# A helical minibinder on a YlbF family regulator

The binder covers a largely helical surface of a YlbF family regulator from Enterococcus, where leucines, isoleucines and phenylalanines lie among charged side chains. It is a 65-residue minibinder, with two helices and a tail.

Target sequence: MIYDEAFFEIEDQIDSLVTVIKASETCRNYQIAKQTMHQDPVAQELMRTFSEKKLDFERIEAYGAYAPDFKEKKRAMRTAKRQLDLNEQVSEYRWSETQLQRLLDELTVAISTCFSPTVKVDAGSPFFQSKSSCGGNCHARG

Starting binder sequence: MEEEREREERLFREMAKEIAKRAIEVIEEMEKKGGEALKKAVKKILKLFAKLIEKLYEIPFKASL

Each step makes one or more replacements in the parent sequence, the best design so far, and is compared with it. All structures are predicted, and every outcome is computed from their interfaces rather than measured.

## The first helix and the tail

Step 1 changes E to A at position 9 and F to R at position 61, and comes out ahead in the prediction. The binder's E9 lies against target L103, uncomfortably near the like charge of target E106, whereas alanine only grazes them. Position 61 makes no lasting contact before or after. Relief of repulsion is a plausible contribution, though the replacements are not separated. Both are carried forward.

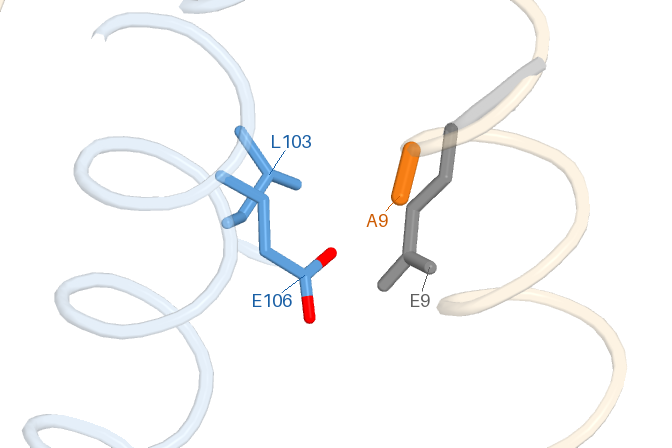
E to A at binder position 9 near target L103 and E106, with the old side chain gray, the new one orange and target residues blue. Throughout, dashed lines are the polar contacts of just the one model drawn; only those that persist from model to model count as bonds in the text.

Step 2, P to L at position 60, is predicted to stabilize the complex. In the tail, proline rests on target L100 and L104 and makes a backbone hydrogen bond to target Y30. Leucine keeps the leucine contacts and also presses against target Y30 and Q101. The backbone of binder R61 now bonds to target Y30 and K34, and binder K62 meets target E97. A longer nonpolar side chain and a freer backbone probably seat the tail better. L60 joins the parent sequence.

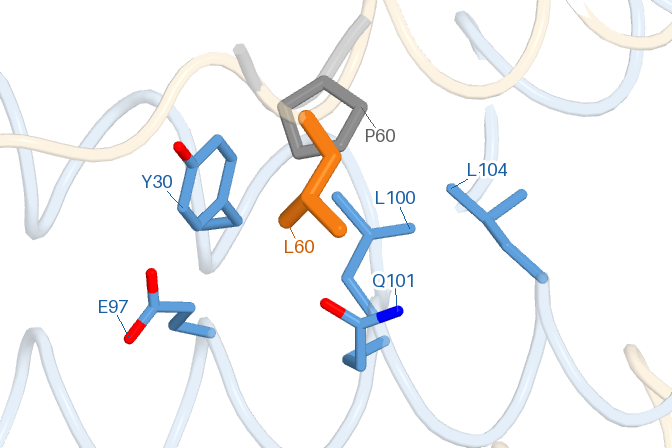
P to L at binder position 60, among target Y30, E97, L100, Q101 and L104.

Step 3 combines R to E at position 5 with I to V at position 59, and is far inferior by the score. The binder's R5 hydrogen-bonds to target Q99, while glutamate hardly reaches it. At the end of the second helix, V59 keeps isoleucine's contact with target K22 and adds Y30. The lost bond is the more visible cost, even though R5 sits near the like charge of target R102. Neither replacement is kept.

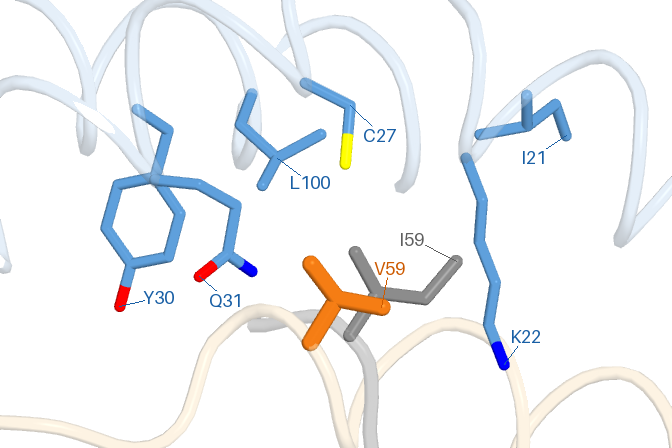
I to V at binder position 59, with target I21, K22, C27, Y30, Q31 and L100.

With A to E at position 9 and L to Q at position 65, step 4 comes out behind in the prediction. Glutamate again approaches the negative E106 of the target. The binder's terminal leucine nestles among target M37, M47, Y93 and R94, but polar glutamine finds no stable partner. Repulsion and lost packing could both contribute, and the parent sequence stands.

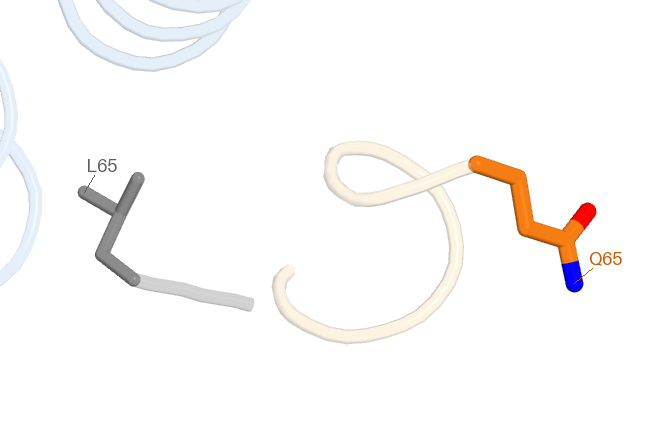
L to Q at binder position 65, with the old binder laid onto the new pose and no target residue close enough to be drawn.

## Along the two helices

Step 5, K to R at position 44, leaves the prediction about level. Either side chain leans from the second helix onto target F7, and arginine adds a salt bridge to target D4. Exposed ion pairs often gain little over contact with water, which may apply here. K44 stays.

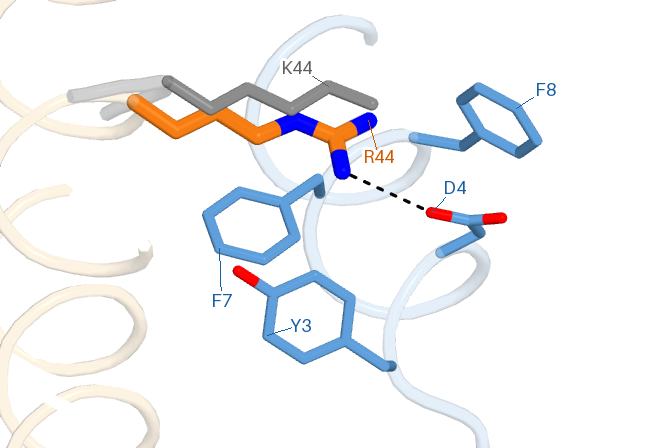
K to R at binder position 44, beside target Y3, D4, F7 and F8.

In step 6, A to Q at position 9 and K to Q at position 32 are predicted to destabilize the complex. Binder Q9 touches target L103 without bringing a charge toward E106, and position 32 has no regular partner either way. The contacts do not explain the decline. Position 9 may prefer a small residue, or K32 may matter within the binder. Both replacements are dropped.

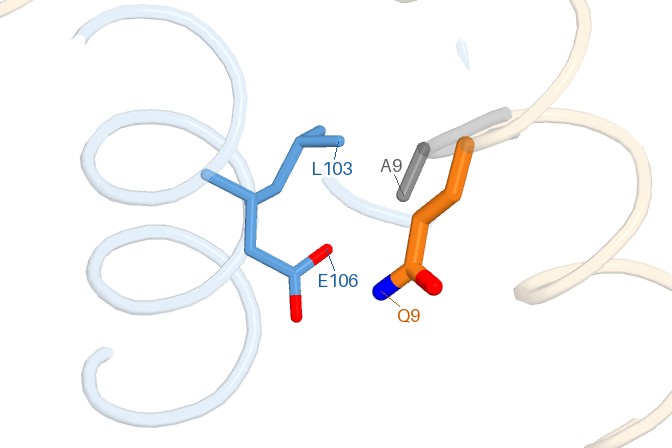
A to Q at binder position 9, near target L103 and E106.

Step 7 changes M to I at position 30 and I to Q at position 45, and falls far behind in the prediction. In the parent sequence, M30 covers target Y3 and I45 covers target F7. The variant cannot be placed reliably, so its contacts are unknown. A branched residue might fit poorly at 30, or a polar one might disrupt the nonpolar packing at 45. Neither is retained.

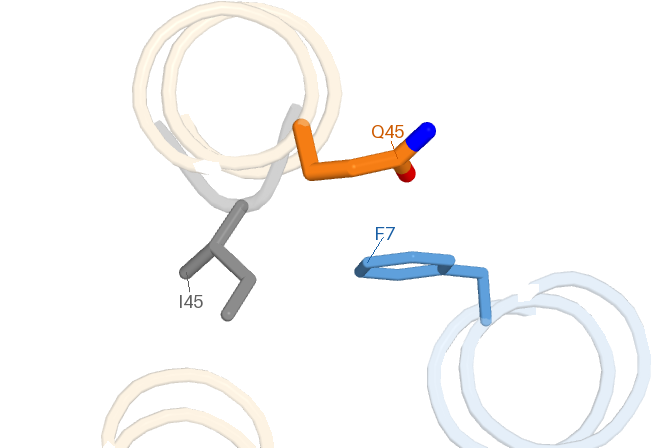
I to Q at binder position 45 near target F7, with the variant laid onto the earlier design's pose.

Step 8, E to Y at position 8 with I to K at position 59, is predicted to destabilize the complex greatly. The binder's E8 accepts hydrogen bonds from the backbone of target E25 and T26 and from the T26 side chain, an arrangement tyrosine is unlikely to reproduce. Lysine at 59 would bring a positive charge toward target K22. With no dependable placement for the variant, these remain conjectures, and it is set aside.

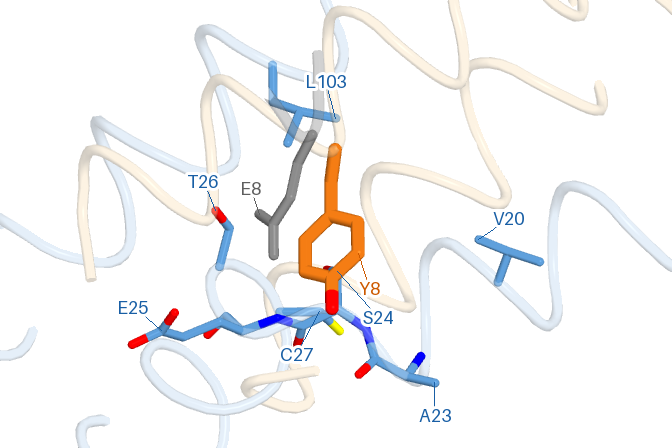
E to Y at binder position 8 near target S24, E25 and T26, with the variant laid onto the earlier design's pose.

For step 9, K to R at position 51, the score is essentially unchanged. Both residues form a salt bridge from the second helix to target E11, so either positive group seems to serve. The parent sequence keeps K51.

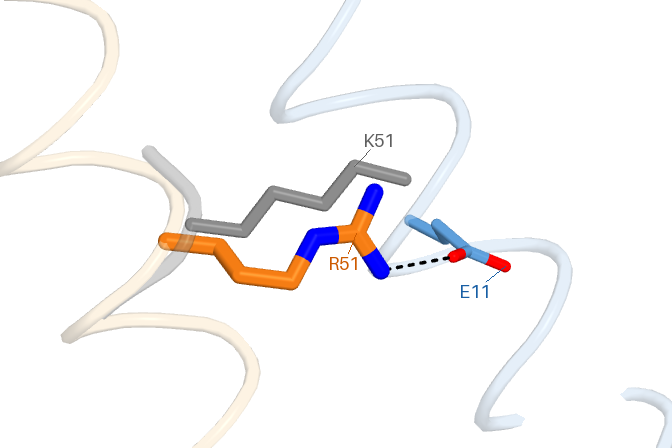
K to R at binder position 51, facing target E11.

## The rim of the interface

Step 10 pairs R to K at position 22 with L to P at position 60, and is inferior by the score. The binder's R22 forms a salt bridge with target E9 and rests on I10, whereas lysine meets only Q13. Proline regains its backbone bond to target Y30, but the tail loses contacts with target K34, Y93, E97 and Q101. Since this undoes step 2, proline probably accounts for some of the decline. R22 and L60 remain.

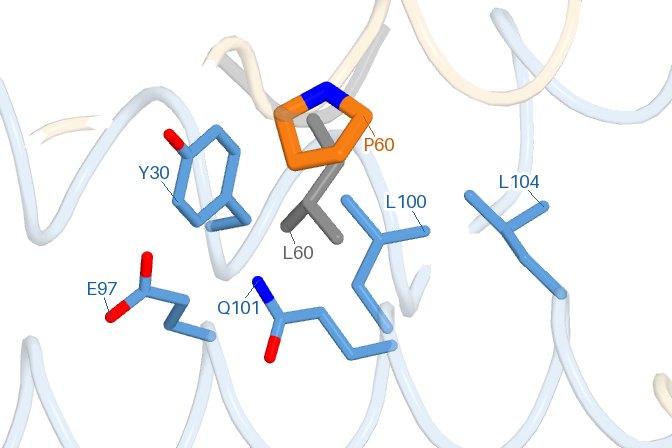
L to P at binder position 60, among target Y30, E97, L100, Q101 and L104.

After E to R at position 29 and I to R at position 59, step 11 comes out far behind in the prediction. Position 29 goes from no consistent contact to brushing target I2. Binder R59 puts its charge beside target K22, and its backbone bonds to target Y30 while binder R61 loses that bond. Repulsion is a likely contributor, as suspected for lysine, although neither is tested alone. The variant is discarded.

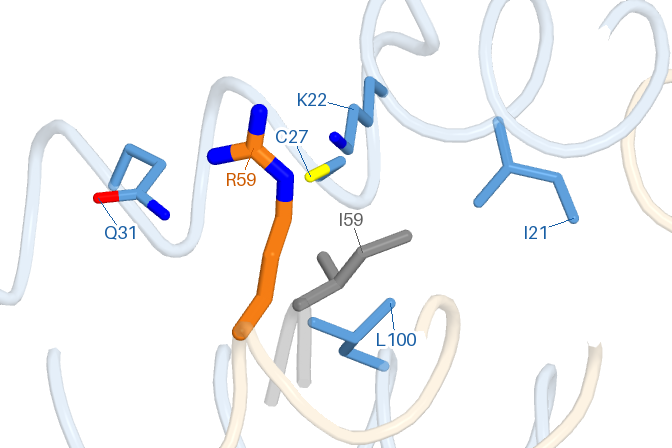
I to R at binder position 59, with target I21, K22, C27, Q31 and L100.

Step 12, K to V at position 33, makes no appreciable difference to the prediction. Neither residue, at the end of the first helix, engages the target persistently, which fits the flat result. K33 is retained.

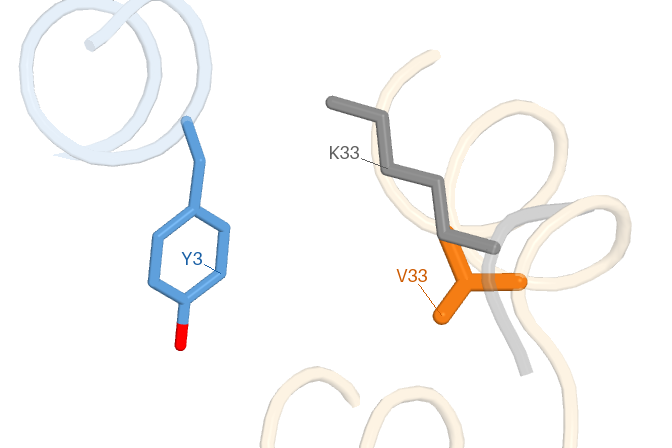
K to V at binder position 33, near target Y3.

## The hydrophobic center and its borders

Step 13 changes I to L at position 19 and K to Q at position 44, and is predicted to destabilize the complex. The binder's I19 lies on target Q13, I14 and L17. Leucine trades L17 for I10, and binder F12 also loses touch with L17. Glutamine at 44 still meets target F7 but lacks lysine's charge. Poorer coverage of L17 may matter, as may the lost charge near an acidic stretch of the target. Neither replacement is adopted.

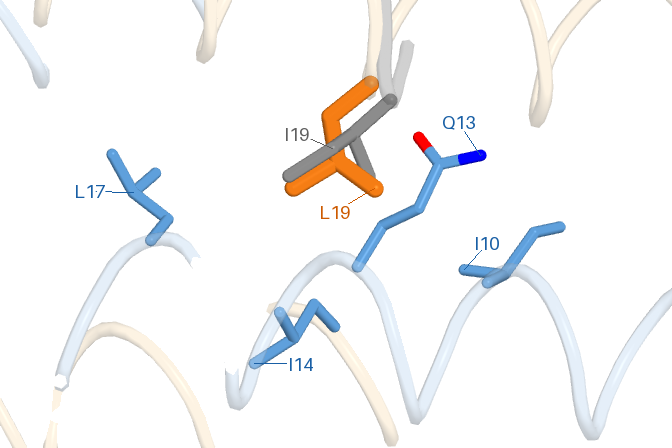
I to L at binder position 19, against target I10, Q13, I14 and L17.

Step 14, L to F at position 48 with Y to I at position 57, is far inferior by the score. In the parent sequence, L48 fits against target I10 and E11, while Y57 lies on target L104 and hydrogen-bonds to D105 and T108. The variant yields no trustworthy arrangement. Phenylalanine may be too bulky, and isoleucine has no hydroxyl for those bonds. L48 and Y57 stay.

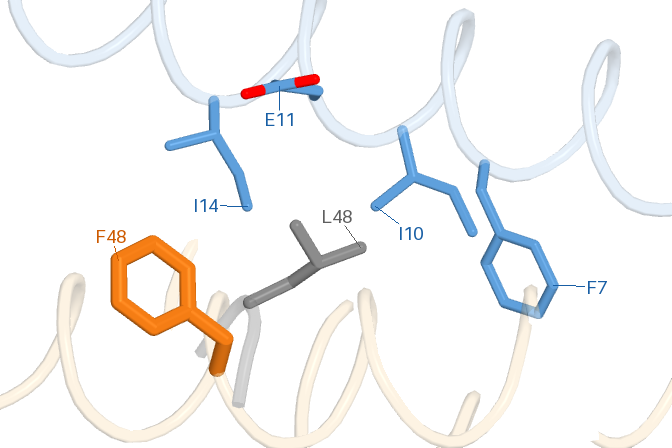
L to F at binder position 48 near target F7, I10, E11 and I14, with the variant laid onto the earlier design's pose.

Step 15 brings G to P at position 35, K to R at position 51 and L to M at position 56, and comes out ahead in the prediction. Flexible M56 keeps leucine's contacts with target L104 and L107 and also reaches I21. Binder R51 preserves the salt bridge to target E11 and lies closely against it. Position 35 stays clear of the target, though proline might steady the start of the second helix. Because R51 alone is neutral in step 9, M56 or P35 is the likelier source of the gain. All three are carried forward.

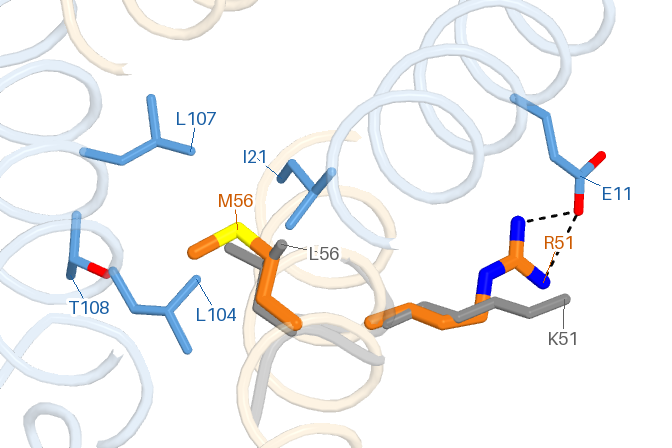
L to M at binder position 56 and K to R at position 51, with target E11, I21, L104, L107 and T108.

With K to R at position 44 and I to V at position 59, step 16 finishes about even in the prediction. Binder R44 again pairs with target D4, and V59 touches target C27 and L100 as well as K22. Valine's tolerance here points to E5 as the main problem in step 3, although the parent sequence has since changed. Neither replacement is kept.

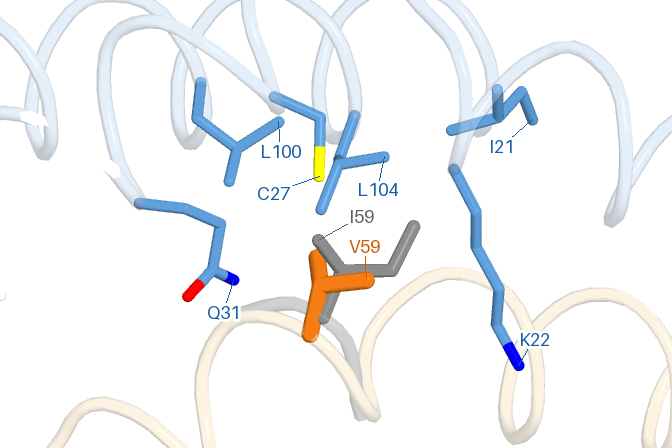
I to V at binder position 59, with target I21, K22, C27, Q31, L100 and L104.

## What this surface wants from a binder

The best design comes from step 15 and carries A9, P35, R51, M56, L60 and R61. It is far superior to the starting design by the score, and its interface is predicted with confidence.

Final binder sequence: MEEEREREARLFREMAKEIAKRAIEVIEEMEKKGPEALKKAVKKILKLFARLIEKMYEILRKASL

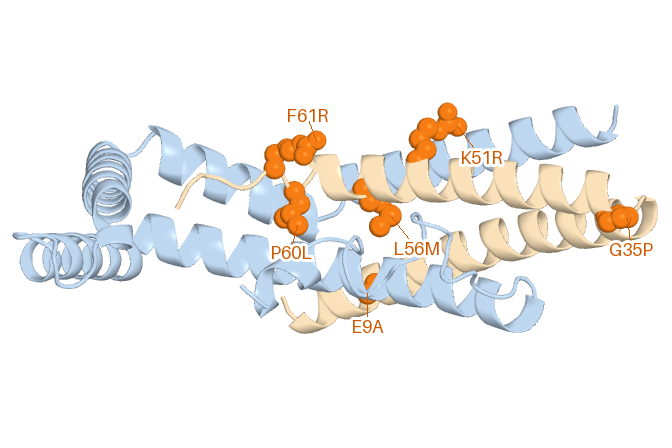
The final complex, with the target pale blue, the binder pale orange and side chains that differ from the start as orange spheres.

The predictions favor a nonpolar center. Binder F12, I19, L48, F49, L52 and M56 cover target I10, I14, L17, I21, L104, L107, I111 and F115, although F12, F49 and L52 are never varied. Binder M30 and I45 extend this cover to target Y3 and F7. In the tail, leucine at 60 has the clearest support, from a replacement made alone, and L65 supplies a further nonpolar contact.

Around the center, the favored designs keep polar partners: binder R5 for target Q99, E8 for the backbone at target E25 and T26, R22 for target E9, and Y57 for target D105 and T108. Lysine or arginine serves at binder positions 44 and 51, alanine suits 9, and isoleucine or valine suits 59.

The predictions argue against a positive charge at 59, longer polar residues at 9, glutamine at 45 or 65, extra bulk at 48, and losing the hydrogen-bonding side chains at 5, 8 and 57. These cautions come from combined replacements, so each is provisional. Proline at 60 is disfavored more directly, and an added salt bridge at the rim brings no clear predicted gain.